The target is a DUF6930 domain-containing protein from Pseudomonadota, possibly a single domain of it: MPIEPSDYAHNEAWLLFQLNEAPVMTEADGDFNAMAIMEVATGMIFGMELVQVSMSGLPEFLSRKLLADAEGQSGSRPQKLFIATEYHADDLVKVAEAMGIEVERVPAKDLSGITQEAREGFAAHVSGGRIQ

The starting binder is a nanobody: QVQLVESGGRLVQTGGSLRLSCAASGDTIGEYPMGWFRQAPGKEREFVAAITPRRGSTYYADSVAGRFTISRDNAKNTVALQMNSLKPEDTAIYYCAAQQFVSLARVKVYWGQGTQVTVSS

Structure prediction before any mutation:
């Protein structure tokens, strides 16, 4: 079932998702995916990290930084973190569980609606930054 | 580098209404998720309402649903919170918040300094 903001209290749940549709291209370091933590009840993004497209998911040190930054900006930890079943996230799951966060895997399609506007906003930001 | 300034907080009686405003400068708010949060003395900051940038979808804490309305005025670069049927439990400092992409690799949430709302019996 699709994840809906109105079904959750604030900071009850976060979700992990990819912001970019096309790779984020850089001059020096290759292409990246932008991974983000959204607080479900507000649709606000409290953390993000770039990970190279060649990597199989988020390595442990980026997973620690991503979750720590999201906690710092949101003010607390969630009870639950949603991750698409299709996304390889073994290190992130391990870090989240060590922080006391329950990880729940859901089909990627259940995240598409709640994340659509954020992905559109990121795409506009990327286009604006390139107009130089 | 958005700066947020809340206004409109004051003393009102139980059952009264109040409209808070959040003025943004330094960037346009149409691209940002925006929200209102509040903090009563001795309590943690709690979520009140949020509005999404493009679709304008709105979300509310259960404690205010049906009584409060968040809205955005892109022409004035402001977000407002209409508060009706106010209760003593609504007494708090109200903060405006905005989430911004500040680079390709970084997201930041900006907070205003707050405006005091006091609801008397």

Residues are numbered sequentially along each chain, not by an antibody scheme. Every structure and every effect on binding described here is computed rather than measured.

The site combines an exposed loop, a largely nonpolar patch and an acidic stretch of helix. The target loop from Thr42 to Ile45 meets the binder's Pro33, Phe47, Ala50 and Gln99. The patch, which includes target Leu19, Met48, Leu50, Phe122 and His125, receives the binder's CDR3. The helical stretch presents target Gln116, Glu117 and Glu120 to CDR2.

The first variant, Phe101→Val in CDR3, scores far below the starting design. Phe101 rests among target Leu19, Ile45, Met48, Gly121, Phe122 and His125, whereas with valine the binder cannot be placed reliably. Valine is also hydrophobic, but it is probably too short to fill the space the ring occupies.

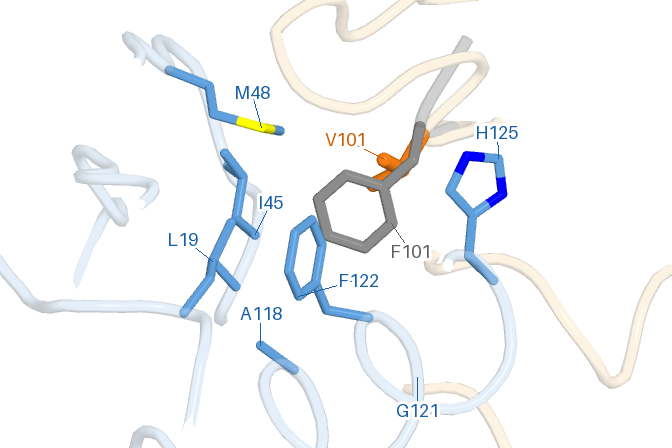
Phe101→Val is shown with target Leu19, Ile45, Met48, Phe122 and His125, with the old side chain in gray, the new one in orange and target residues in blue. The close-ups each come from a single predicted structure, whose polar contacts are dashed; the text goes by what most predictions agree on, which may be fewer bonds.

With Arg54→Glu/Arg55→Trp in CDR2, predicted binding is much weaker than at the start. Both positions keep their backbone hydrogen bonds to target Glu117, but position 54 loses touch with Glu120, and the tryptophan lies against Gln116 without arginine's hydrogen bond. Removing positive charges and adding a negative one beside target glutamates is a plausible cause.

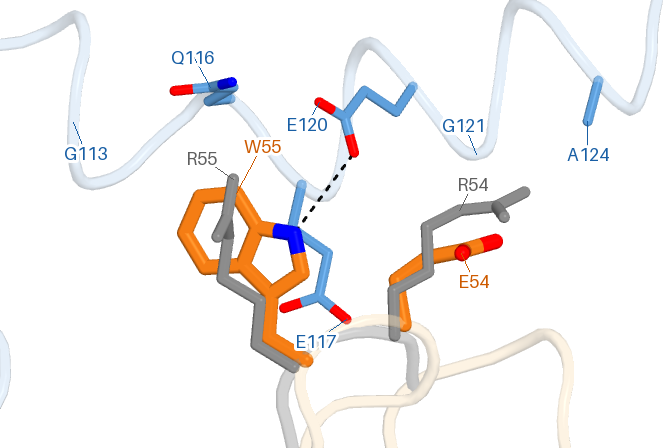
Arg54→Glu/Arg55→Trp is shown with target Gln116, Glu117 and Glu120.

Ser103→Asp in CDR3 leaves predicted binding essentially unchanged, and the starting design is kept. This position hydrogen-bonds to target His125 through its backbone, which aspartate does too, so the side chain may matter little to that bond.

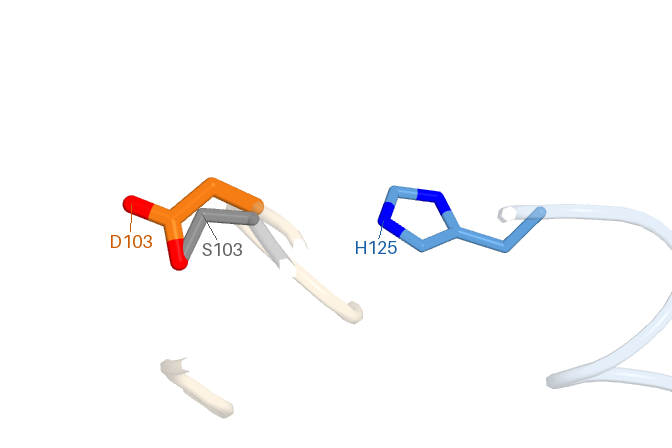
Ser103→Asp appears beside target His125.

Pro33→Gln/Val109→Tyr, in CDR1 and CDR3, is predicted to weaken binding greatly. Position 33 trades contact with target Met44 for a hydrogen bond to the Thr42 backbone. Position 109 gives up target Phe46 and a backbone hydrogen bond to Gln73, instead lying against Met44, Ile45 and Gln73 and bonding to the Ile45 backbone. The binder's Phe101 also loses target Ile45, so the new bonds may come at the expense of the surrounding fit.

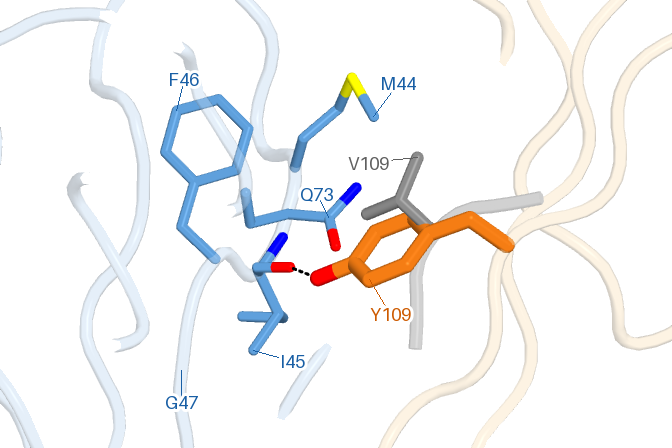
Val109→Tyr is drawn with target Met44, Ile45, Phe46 and Gln73.

Gly35→Val/Ser103→Gly scores about level with the starting design and is not carried forward. In CDR1, Gly35 only grazes target Met44, while valine settles against both Thr42 and Met44. Gly103 retains the backbone bond to target His125. Elsewhere the binder's Gln99 loses target Met44 and Arg55 loses its bond to Gln116, so gains and losses may cancel.

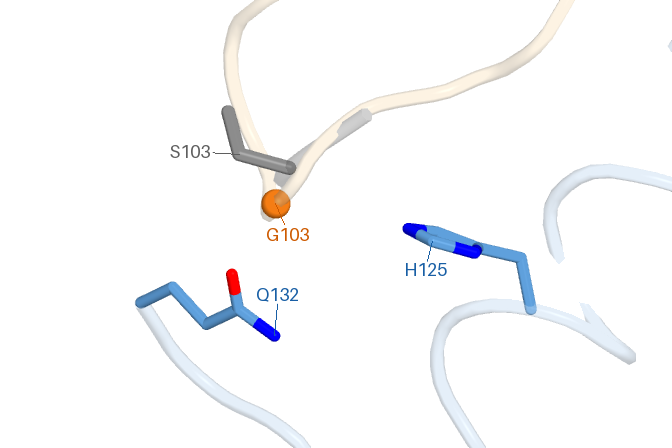
Ser103→Gly is shown with target His125 and Gln132.

Predicted binding is reduced by Arg54→Gln/Arg55→Leu. The backbone bonds to target Glu117 survive, but the contact with Glu120 and the hydrogen bond to Gln116 do not. These neutral side chains presumably also forfeit the arginines' attraction to the acidic helix.

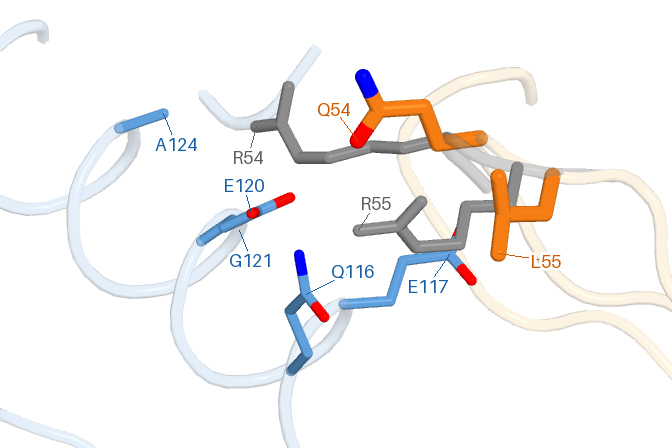
Arg54→Gln/Arg55→Leu appears with target Gln116, Glu117 and Glu120.

Arg54→Asp/Arg55→Asn scores far below the starting design. No dependable complex emerges, so the new contacts are unknown. Both side chains are much shorter than arginine, and the aspartate may be repelled by target Glu117 and Glu120.

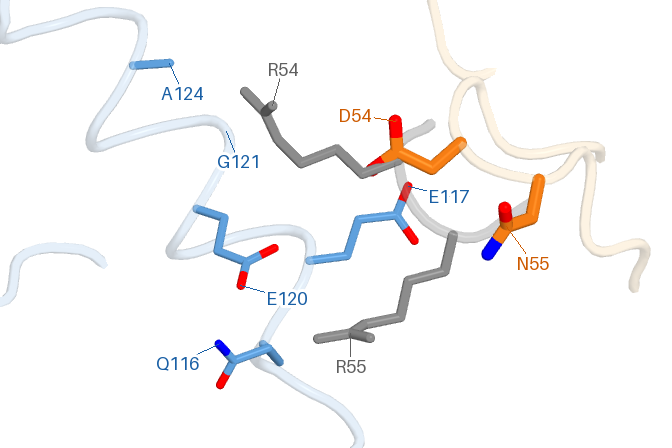
Arg54→Asp/Arg55→Asn is drawn with target Gln116, Glu117 and Glu120.

For Thr52→Asp/Val102→Leu, predicted binding is weaker. Thr52 in CDR2 hydrogen-bonds to target Glu117, and aspartate replaces that bond with a close approach of like charges. Position 102 in CDR3 only brushes target His125 either way, although the binder's Ser103 loses its bond to that histidine. Repulsion is a likely contributor, but the two swaps are not tested separately.

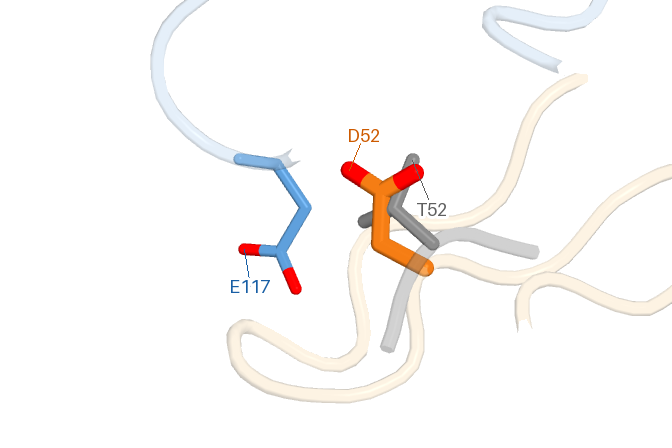
Thr52→Asp is shown beside target Glu117.

Phe101→Leu/Val107→Tyr sharply reduces predicted binding. In the starting design, Val107 of CDR3 shares target Ile45 and Met48 with Phe101, but the variant has no trustworthy placement. Leucine may underfill the ring's space, and tyrosine may crowd the surface next to it.

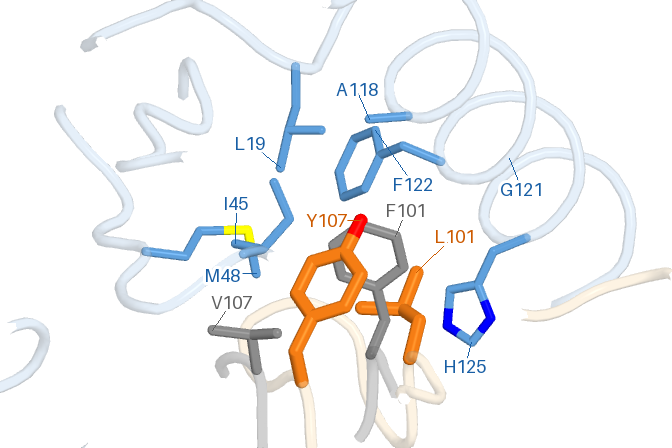
Phe101→Leu/Val107→Tyr appears with target Leu19, Ile45, Met48, Phe122 and His125.

With Arg55→Lys/Arg106→Pro, predicted binding is much weaker, and the binder's position becomes uncertain. Lysine keeps the charge but may not reproduce Arg55's hydrogen bond to target Gln116. Arg106 hardly reaches target Met48, yet proline restricts the backbone and could reshape CDR3. Either swap might be responsible.

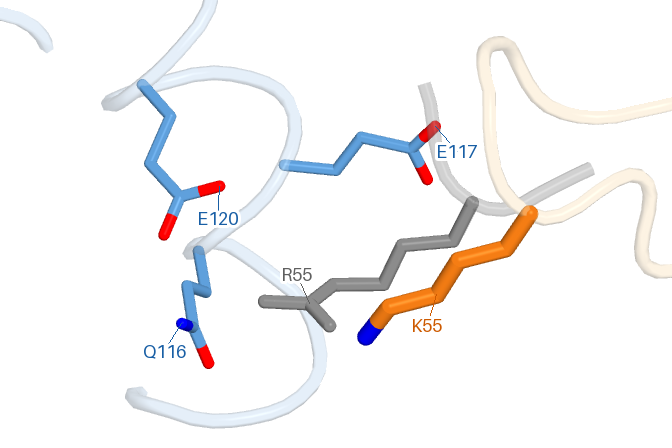
Arg55→Lys is drawn with target Gln116, Glu117 and Glu120.

Gly35→Asp/Arg54→Lys scores far below the starting design and yields no reliable structure of the complex. Aspartate would put a charge near the nonpolar target Met44, while lysine may fit against Glu117 and Glu120 less well than arginine does.

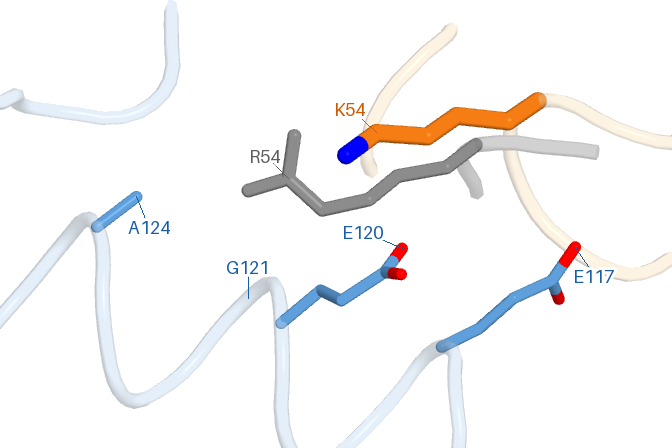
Arg54→Lys is shown with target Glu117, Glu120, Gly121 and Ala124.

Phe101→Leu/Arg106→Leu is predicted to weaken binding severely, with no clear arrangement on the target. Arg106 makes little contact to begin with, though an effect of its swap cannot be excluded. Every variant that replaces Phe101 fares very poorly, which suggests that the hollow around target Ile45 and Phe122 needs the large ring.

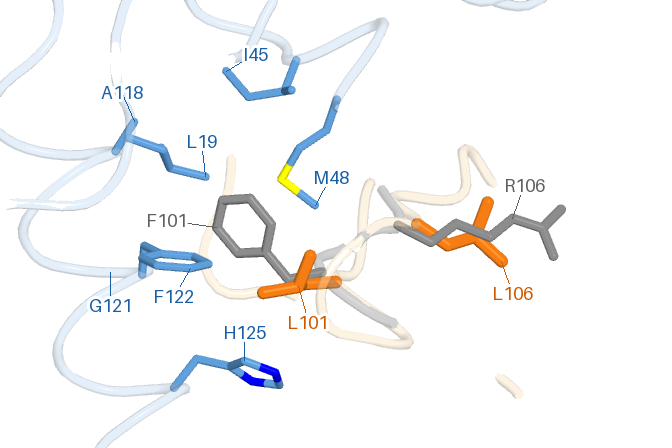
Phe101→Leu/Arg106→Leu appears with target Leu19, Ile45, Met48, Phe122 and His125.

Predicted binding is greatly reduced by Ala50→Arg/Ser103→Phe, and the modelled complex is too uncertain to read. Ala50 in CDR2 sits against target Thr42, where arginine may lack room. Position 103, by target His125, tolerates aspartate and glycine, but that does not establish that it accepts a bulky ring.

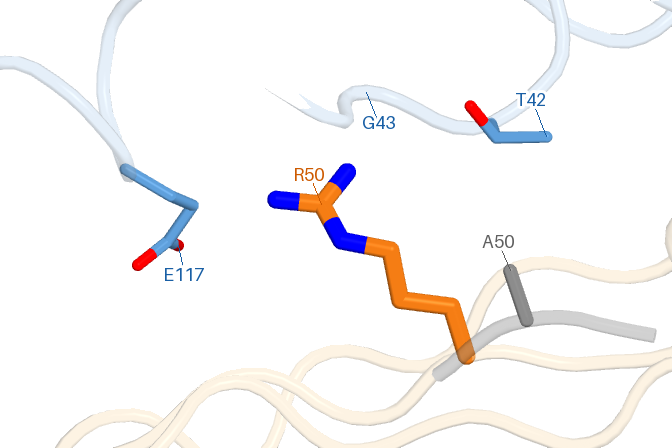
Ala50→Arg is drawn with target Thr42, Gly43 and Glu117.

Ala105→Ser in CDR3 scores above the starting design and becomes the best design so far. Serine adds a hydroxyl group while staying small, and it touches target Leu50 just as alanine does. The contacts do not explain the gain.

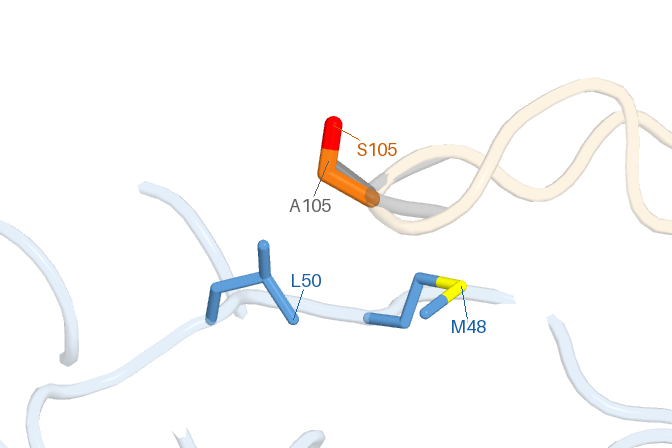
Ala105→Ser is shown with target Met48 and Leu50.

Adding Pro33→Tyr/Val109→Thr to that design is predicted to strengthen binding, and both swaps are carried forward. Where proline touches only target Met44, tyrosine lies along Thr42, Gly43 and Met44 and hydrogen-bonds to the Thr42 backbone. Thr109 meets target Met44, giving up valine's contact with Phe46 and backbone bond to Gln73. Gln33 makes a bond to the same Thr42 backbone in a much poorer variant, so that bond alone is not enough. The difference may lie in the ring's broad contact, the smaller residue at 109, or both.

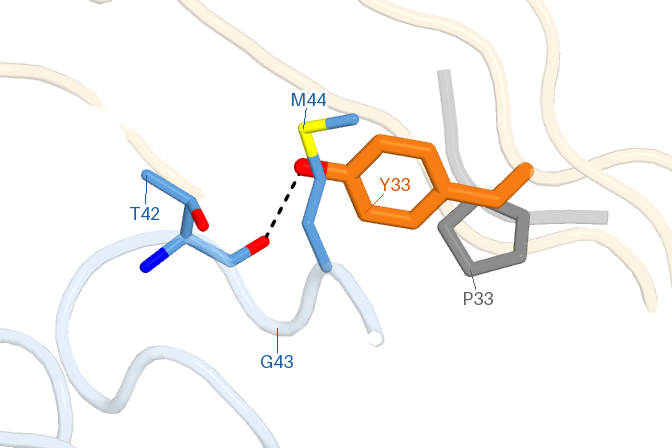
Pro33→Tyr appears with target Thr42, Gly43 and Met44.

Arg55→His/Val107→Pro scores far below the best design so far. In that design Arg55 forms a salt bridge with target Glu120, which histidine replaces with a hydrogen bond. Pro107 keeps target Ile45 and Met48 and adds Gly47 and a backbone bond to Gln73. Meanwhile the binder's Phe101 loses target Leu19, Met48 and Gly121 and meets Glu117 and Ala118 instead. This altered seating of the ring may be the main cost, though it cannot be assigned to either swap.

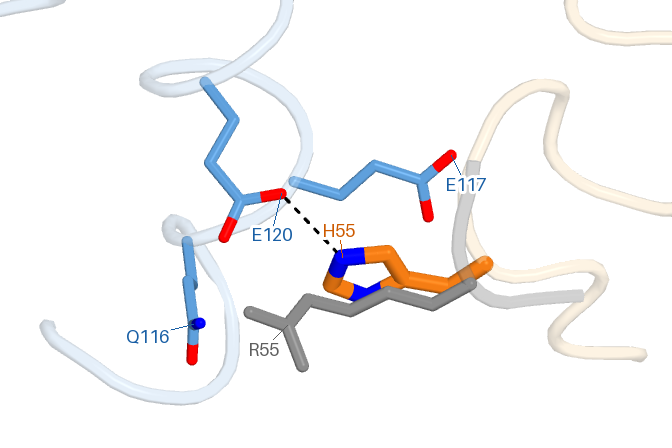
Arg55→His is drawn with target Gln116, Glu117 and Glu120.

With Arg55→Tyr/Gly56→Leu in CDR2, predicted binding is stronger than for the best design so far, and both swaps are kept. Tyrosine gives up the salt bridge but lies along target Gln116, Glu117 and Glu120, hydrogen-bonds to Gln116 and Glu120, and keeps the backbone bond to Glu117. Position 55 therefore seems not to need a positive charge, and the poorer variants with tryptophan and histidine suggest that a ring alone is not sufficient. Gly56 skims target Glu117 and leucine makes no lasting contact, so any contribution from it is probably indirect.

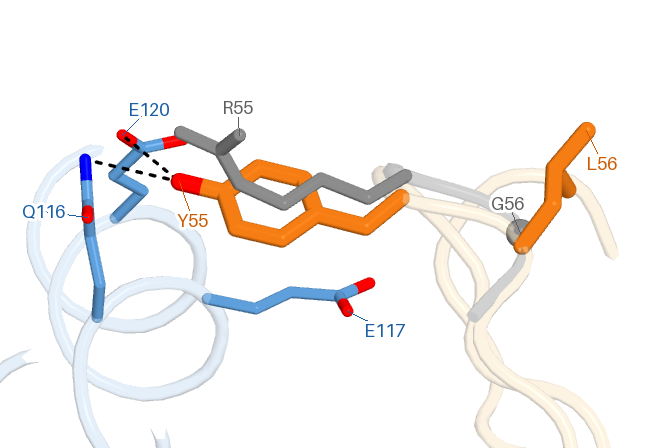
Arg55→Tyr/Gly56→Leu is shown with target Gln116, Glu117 and Glu120.

The best design overall carries Pro33→Tyr/Arg55→Tyr/Gly56→Leu/Ala105→Ser/Val109→Thr. Its interface is modelled with confidence, and its predicted binding is far stronger than that of the starting design.

Its sequence is: QVQLVESGGRLVQTGGSLRLSCAASGDTIGEYYMGWFRQAPGKEREFVAAITPRYLSTYYADSVAGRFTISRDNAKNTVALQMNSLKPEDTAIYYCAAQQFVSLSRVKTYWGQGTQVTVSS

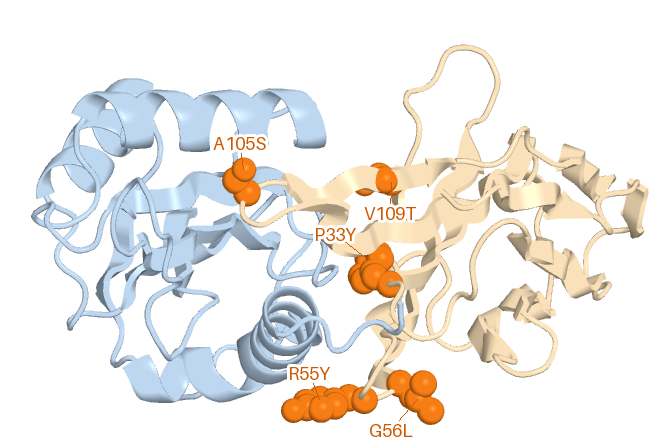
The whole final complex is shown with the target in pale blue, the binder in pale orange and the side chains that differ from the start as orange spheres.

Against this target, the predictions favor a binder that keeps Phe101 seated in the nonpolar patch, with hydrophobic Leu104 and Val107 nearby and a small serine at 105. Along the target loop from Thr42 to Ile45, they favor tyrosine at 33 paired with a compact threonine at 109, supported by Phe47, Tyr59 and Gln99. At the acidic helix, they favor hydrogen-bond donors and some positive charge: Thr52, Arg54 and Tyr55, the last introduced together with Leu56. Position 103 bonds through its backbone and appears to tolerate other small residues.

The predictions argue against a smaller aliphatic residue at 101 and against acidic residues at 52 or 54, facing the target's glutamates. Other replacements for Arg54, proline at 106 or 107, a charge at 35 and bulky side chains at 50, 103, 107 or 109 also look best avoided. Apart from valine at 101, these warnings rest on paired swaps, so the cost of each one alone is uncertain.